Researcher: How does a small protein grip an exposed beta strand whose backbone offers hydrogen bonds, next to a greasy patch bordered by arginines? That is the problem posed by this site on a DUF35 domain-containing protein from Candidatus Marsarchaeota.

The target sequence is: MDSQFHSQLKTKKSFLEGLKRGEILFSQCEKCSQKYLPPREICKVCGSKSLALKPVDLSHAKVVACTFIQVPPERYSNEEGYGIAVVEFKDNLRLLGRLNTALKDPIKIVGLNVKVVVEKSKPDFWFEL

The starting minibinder, of 63 residues, is: QKYSITIKLLSETENYVIVLLRMYYGPNKKIKVIIVMPKDKKEMDSYIEEFVDYLKEEYGINQ

Predicted complex (target, then binder):
């Protein structure tokens, strides 16, 4: 059984620290070159724990999968429903995140380029059309 | 907390598939979303898994 809590906490901290610098970090295995976004501490291909953290090239960001969801009933707030998208970057790196857009049609959204917004102070990130 | 998922193909274009995902996670607790994703059988399960994992966290399932 993979103990993901321990390894994910460490990479989650690194990912958040990257966001504070305006960066989205991926990890690359130094043994077999496999890339992971979000970053991993252990390579799924070869089991190596030697992975380097690197910034994603944000200049090529395209929606490859998309849906829209409503806020859960337990969270009765002013928040509206929102989009979530899987965005593909260079080298087939993919990242799921919130999608901010007035266009609510996922069929028309898939294939479009997005702007990646990184909020350093929270930190947070999302995609904008 | 236990949940179940059904996936139904609604339609497809040349490059994309449109699926209906239903998630049931308790009495009167259902999620219904329409997902558009690439027409690529190697990748479909991966996309579905990412959306399911997100929905589980967003709705507090298995937490």
């Amino acid at each position: 059984m993979d103990s993901q809590f321990h390894s994910q906490l460490k990479t989650k901290k690194s990912f958040l620290e990257g966001l504070k610098r305006g960066e989205i970090l991926f990890s690359q295995c130094e043994k077999c070159s496999q890339k992971y976004l979000p970053p991993r501490e252990i390579c799924k291909v070869c089991g190596s724990k030697s992975l380097a953290l690197k910034p994603v090239d944000l200049s090529h960001a395209k929606v490859v999968a998309c849906t829209f969801i409503q806020v859960p009933p337990e969270r009765y707030s002013n928040e509206e429903g929102y989009g979530i998208a899987v965005v593909e970057f260079k080298d087939n790196l993919r990242l799921l995140g919130r999608l901010n857009t007035a266009l609510k049609d996922p069929i028309k959204i898939v294939g479009l380029n997005v702007k990646v917004v990184v909020e350093k102070s929270k930190p947070d990130f999302w995609f904008e059309l | 907390q236990k949940y179940s998922i059904t996936i139904k193909l609604l339609s497809e274009t040349e490059n994309y598939v449109i699926v209906l995902l239903r998630m049931y996670y308790g009495p009167n607790k259902k999620i219904k979303v329409i997902i558009v994703m690439p027409k690529d059988k190697k990748e479909m399960d991966s996309y579905i898994e990412e959306f399911v994992d997100y929905l589980k966290e967003e709705y507090g399932i298995n937490q």

Modeller: Every structure and outcome here is a model's prediction, plausible but untested by experiment. The binder lays its third strand along the target's Cys66 and Thr67, while its helix covers the neighboring patch. Each mutant is made from the running best and compared with it.

Researcher: What happens with tryptophan in place of the binder's Glu43 and tyrosine in place of Phe51?

Modeller: The calculation strongly disfavors the pair, and finds no reliable placement for the binder. Glu43, in a loop, had a salt bridge to the target's Arg94. Phe51, on the helix, lay against the target's Ala65, Cys66, Thr67, Ile84, Val86 and Leu96. Losing the charge or burying a hydroxyl could each be costly.

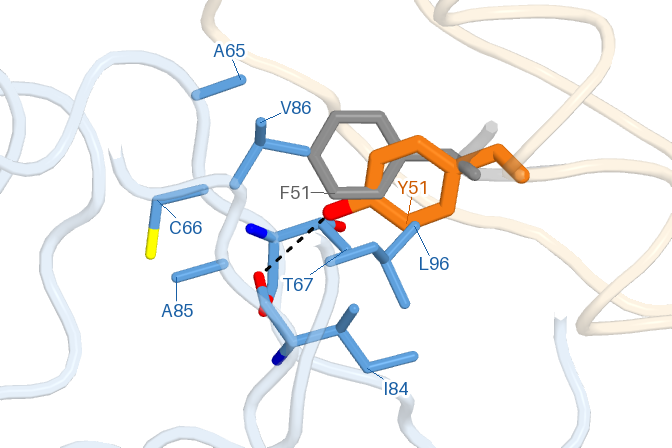
Tyrosine in place of Phe51 near the target's Ala65, Ile84, Val86 and Leu96, with the old side chain gray, the new one orange and target residues blue. In every panel, a dashed line is a polar contact in that particular model; the description keeps to bonds found in a majority of the models.

Researcher: And isoleucine in place of Phe51, with valine in place of Tyr59?

Modeller: This mutant underperforms in silico. Ile51 only grazes the target's Thr67 and Leu96. At the helix's end, Tyr59 hydrogen-bonded to the target's Gln70 backbone and rested on Pro72, whereas valine makes no lasting contact. Both replacements seem too short.

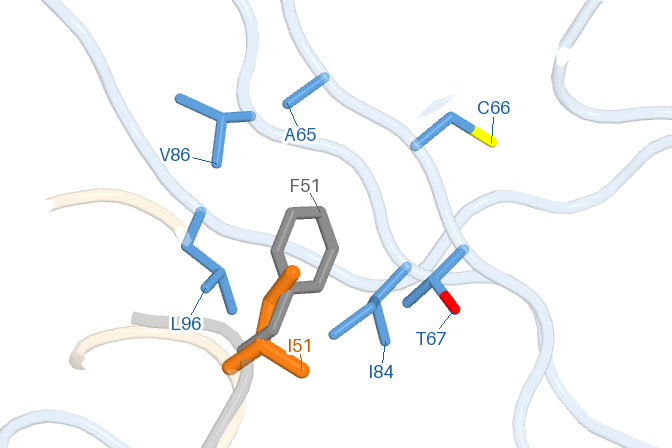
Isoleucine in place of Phe51, with the target's Thr67, Ile84, Val86 and Leu96.

Researcher: What about glutamate in place of Tyr47, on the binder's helix?

Modeller: It is disfavored by the calculation. Tyrosine covered the target's Val64, Ala65, Val86 and Arg94, also hydrogen-bonding to that arginine. Glutamate forms a salt bridge with Arg94 but loses Val64. The charge pair apparently cannot make up for a broad ring over nonpolar surface.

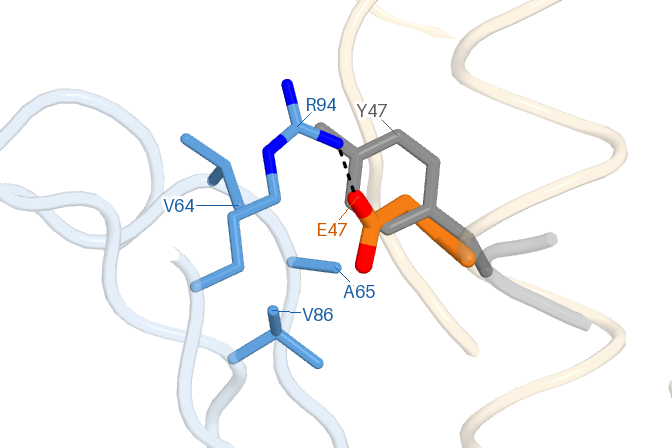
Glutamate in place of Tyr47, beside the target's Val64, Ala65, Val86 and Arg94.

Researcher: Suppose the helix has lysine in place of Leu55 and glycine in place of Glu58.

Modeller: That underperforms badly in silico, leaving the binding mode uncertain. Leu55 touched the target's Ile69, while Glu58 met Pro72, paired with Arg75 and hydrogen-bonded to Tyr82. Lysine brings charge to a greasy contact, and glycine removes the acid and may loosen the helix.

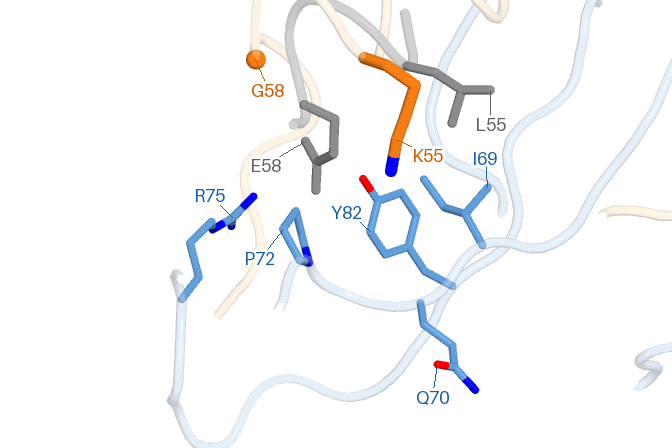
Lysine in place of Leu55 and glycine in place of Glu58, overlaid on the earlier pose near the target's Ile69, Arg75 and Tyr82.

Researcher: How about tryptophan in place of Ile18 and valine in place of Phe51?

Modeller: The pair is heavily disfavored by the calculation, with no dependable docking. Ile18, on the binder's second strand, sat against the target's Ile107. Tryptophan may crowd that spot, while valine probably leaves much of Phe51's patch uncovered.

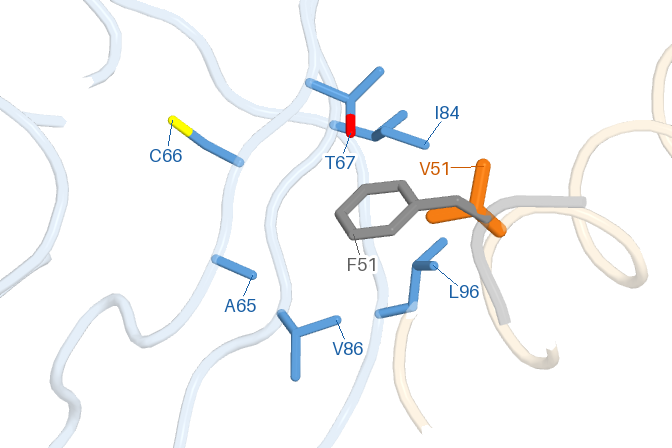
Valine in place of Phe51, facing the target's Ala65, Ile84, Val86 and Leu96.

Researcher: On the third strand, what of methionine in place of Ile35 and tryptophan in place of Met37?

Modeller: In silico it underperforms by a wide margin, and no trustworthy complex emerges. Ile35 leaned on the target's Thr67, and Met37 just brushed Val64 and Ala65. Losing a beta-branched residue and adding bulk might disturb the strand pairing, though the old contacts explain little.

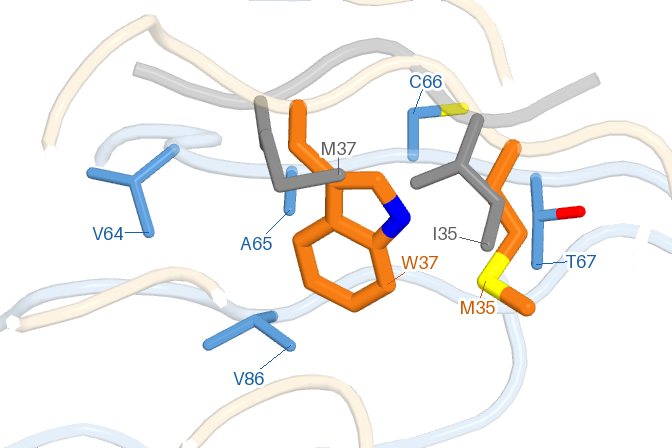
Methionine in place of Ile35 and tryptophan in place of Met37, along the target's Val64 to Thr67.

Researcher: What about proline in place of Ile34 and phenylalanine in place of Tyr59?

Modeller: This mutant outperforms the start in silico and becomes the running best. Pro34 keeps the backbone hydrogen bond to the target's Thr67, presumably through its carbonyl, since proline has no amide hydrogen. Phe59 gives up the bond to the target's Gln70 but lies against Ile69, Pro72 and Pro73. That nonpolar loop surface may suit a plain ring, although neither swap can be credited alone.

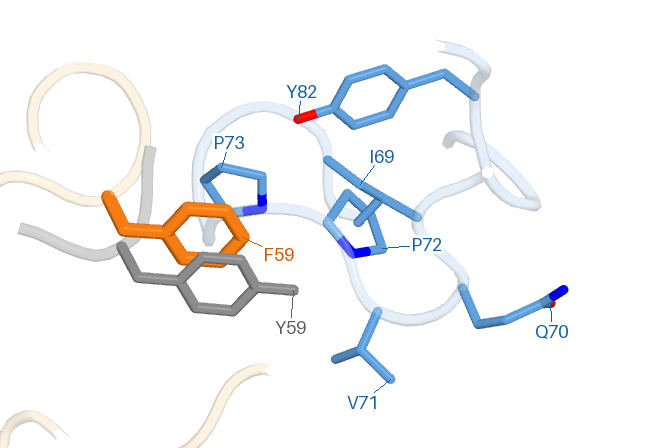
Phenylalanine in place of Tyr59, by the target's Ile69, Gln70, Pro72 and Pro73.

Researcher: From there, what does glutamine in place of Tyr54 do?

Modeller: The calculation disfavors it. From the helix, Tyr54 reached the target's Tyr82, Ile84 and Leu96. Glutamine retains Ile84 and Leu96 but loses Tyr82, suggesting that a ring fits this edge of the patch better than a flexible amide.

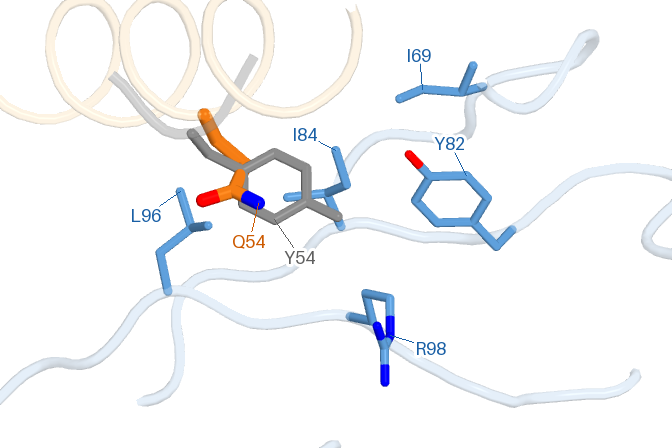
Glutamine in place of Tyr54, near the target's Tyr82, Ile84 and Leu96.

Researcher: And alanine in place of Glu57, with lysine in place of Glu58?

Modeller: Together they underperform in silico. Glu57 had only skimmed the target's Lys12, and alanine holds no contact. Glu58 touched the target's Pro73 and formed salt bridges with Arg75 and Arg98; lysine instead meets and hydrogen-bonds to Tyr76. Reversing the charge beside arginines is the likelier cost.

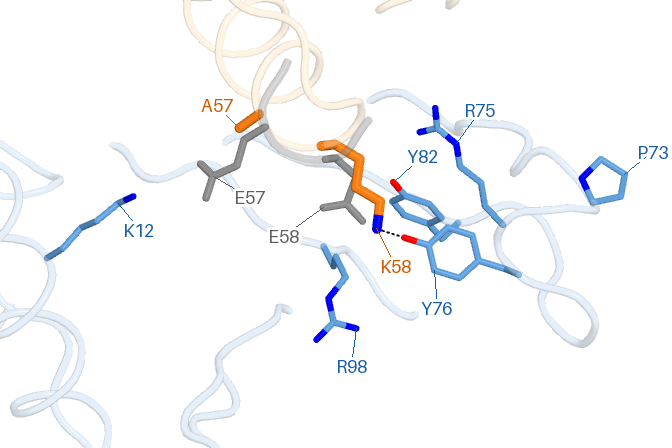
Alanine in place of Glu57 and lysine in place of Glu58, with the target's Lys12, Arg75, Tyr76 and Arg98.

Researcher: What about aspartate in place of Glu50 and histidine in place of Phe51?

Modeller: That combination is sharply disfavored by the calculation, which cannot settle on a placement. Glu50, on the helix, was only marginally in contact with the target's Val86 and Leu96. Suspicion therefore falls on histidine, a smaller, polar ring on the greasy surface that Phe51 covered.

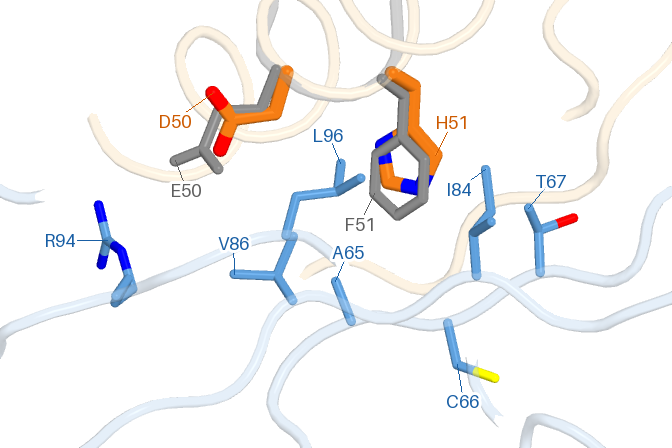
Aspartate in place of Glu50 and histidine in place of Phe51, overlaid on the earlier pose by the target's Ile84, Val86 and Leu96.

Researcher: How does methionine in place of Tyr47 fare, alongside arginine in place of Glu58?

Modeller: It underperforms the running best in silico. Met47 keeps the target's Val64 and Arg94 but loses Ala65, Val86 and the hydrogen bond. Arg58 hydrogen-bonds to the target's Tyr82 but forfeits the salt bridges. Thinner coverage and charge repulsion may both contribute.

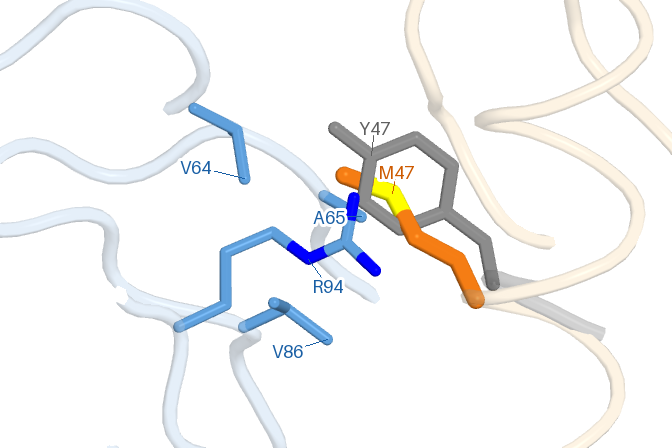
Methionine in place of Tyr47, beside the target's Val64, Ala65, Val86 and Arg94.

Researcher: Consider isoleucine in place of Pro34 and lysine in place of Glu43.

Modeller: The calculation disfavors this by a large margin. Ile34 preserves the backbone bond to the target's Thr67, but Lys43 loses the salt bridge to Arg94 and finds no stable partner. A positive charge near that arginine is a plausible cause, though undoing the proline may matter too.

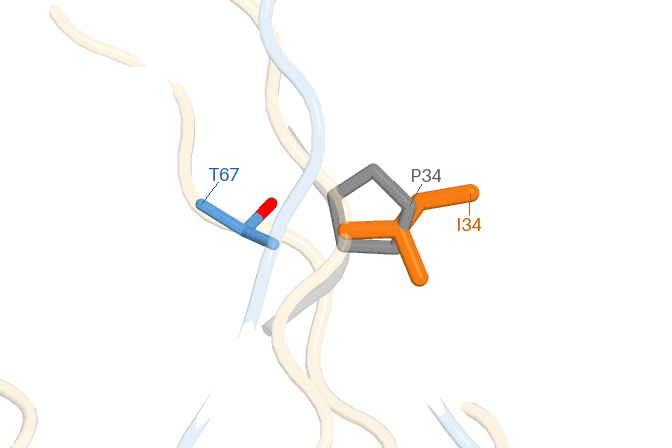
Isoleucine in place of Pro34, next to the target's Thr67.

Researcher: What about glycine in place of Pro34 and leucine in place of Val36?

Modeller: The mutant comes out about level in silico, so the running best stays. Gly34 still bonds to the target's Thr67. Like valine, Leu36 pairs its backbone with the target's Cys66 and nestles against Pro106, Ile107 and Val110. Backbone bonds need no particular side chain, which may explain the tolerance.

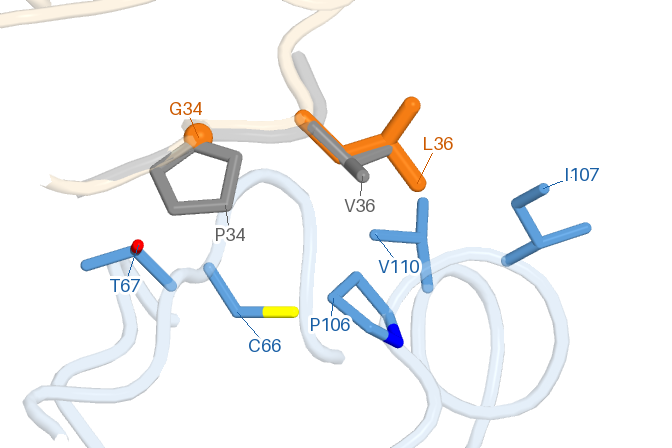
Glycine in place of Pro34 and leucine in place of Val36, with the target's Cys66, Thr67, Pro106, Ile107 and Val110.

Researcher: And glutamate in place of Pro38, further along that strand?

Modeller: It is favored by the calculation and carried forward. Proline simply rested on the target's Val64. Glutamate keeps that contact, reaches Val110, forms a salt bridge with Lys62 and adds a backbone hydrogen bond with Val64. Restoring an amide hydrogen probably extends the strand pairing, while the acid complements the lysine.

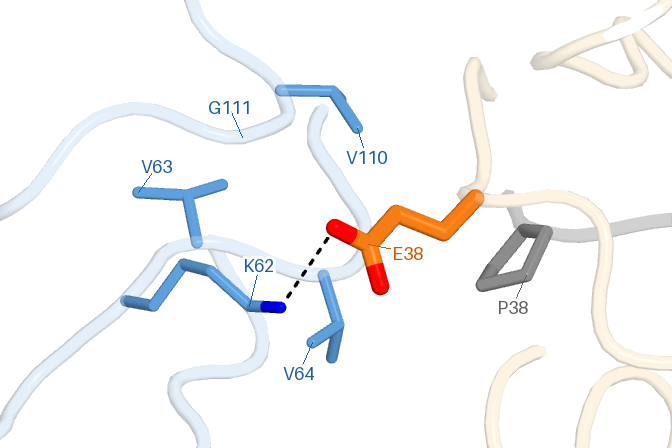
Glutamate in place of Pro38, near the target's Lys62, Val64 and Val110.

Researcher: What happens with glutamine in place of Ile35 and tryptophan in place of Tyr47?

Modeller: This mutant severely underperforms in silico and has no convincing bound arrangement. Ile35 had been only lightly touching the target's Cys66 and Thr67, while Tyr47 covered Val64, Ala65 and Arg94. Tryptophan may be too bulky there, or glutamine may destabilize the binder's strand.

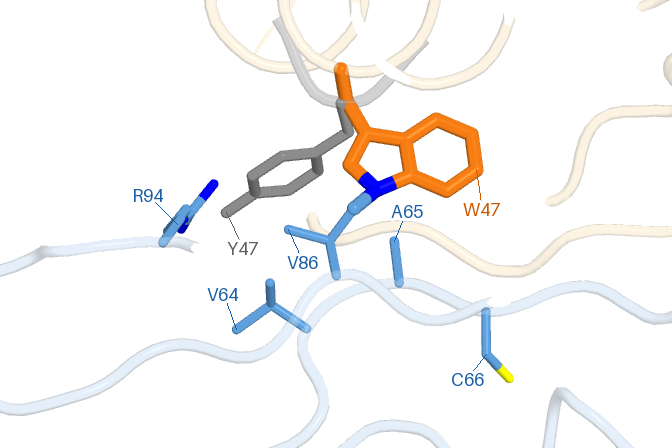
Tryptophan in place of Tyr47, with the target's Val64, Ala65, Val86 and Arg94.

Researcher: How about threonine in place of Pro34, with aspartate in place of Glu50?

Modeller: The calculation favors the pair, making it the running best. Thr34 keeps the bond to the target's Thr67, and Asp50 remains at the fringe of Val86 and Leu96, so their own contacts do not explain the gain. Elsewhere, the binder's Ile35, Tyr47 and Leu55 regain the target's Thr67, Val86 and Ile69, respectively. Threonine's preference for strands might help seat the binder.

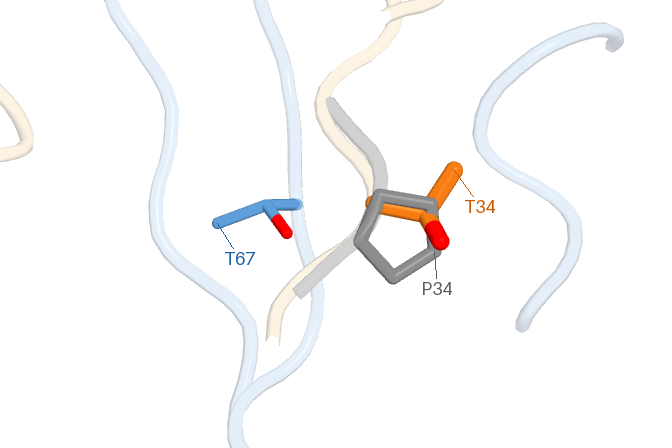
Threonine in place of Pro34, next to the target's Thr67.

Researcher: What does histidine in place of Tyr54 do?

Modeller: It performs about the same in silico and is not kept. Histidine loses the target's Ile69 but retains Tyr82, Ile84 and Leu96, including the hydrogen bond to Tyr82. Unlike glutamine, it offers a ring, which may be enough. The binder's Glu57 also moves away from the target's like-charged Asp2.

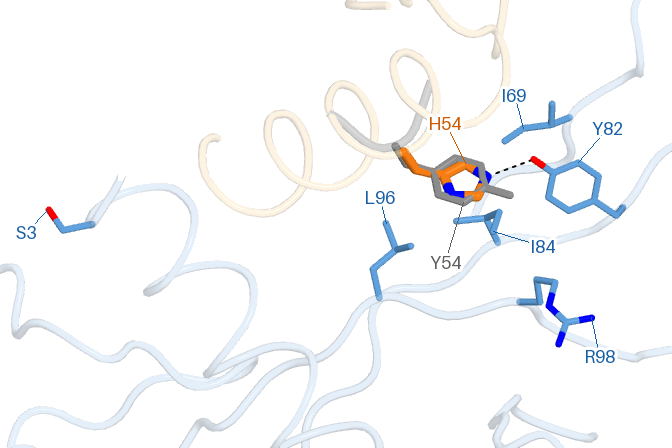
Histidine in place of Tyr54, near the target's Ile69, Tyr82, Ile84 and Leu96.

Researcher: Which design is best overall?

Modeller: The one carrying Thr34, Glu38, Asp50 and Phe59. It far outperforms the start in silico, and its interface is predicted with confidence.

Its sequence is: QKYSITIKLLSETENYVIVLLRMYYGPNKKIKVTIVMEKDKKEMDSYIEDFVDYLKEEFGINQ

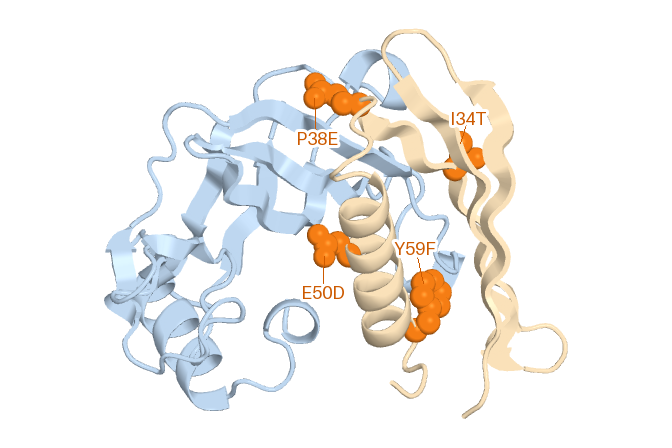
The final complex, with the target pale blue, the binder pale orange and the side chains changed from the start as orange spheres.

Researcher: So what does this target want from a binder?

Modeller: The predictions favor a strand whose backbone pairs with the target's Thr67, Cys66 and Val64, through binder positions 34, 36 and 38. Position 34 accepts several side chains, with threonine in the best design. Position 36 suits a medium aliphatic residue, and position 38 favors glutamate over proline beside the target's Lys62.

On the helix, they favor Phe51 over the greasy patch, flanked by Tyr47 and by tyrosine or histidine at 54. Acids at 43 and 58 face the target's Arg94 and Arg75, while the binder's Ile18, Ile35 and Leu55 supply nonpolar contacts.

The predictions argue against smaller or more polar residues at 51, replacing Tyr47, glutamine at 54 and positive charges at 43 or 58. Much of that rests on paired swaps, so the individual blame is inferred.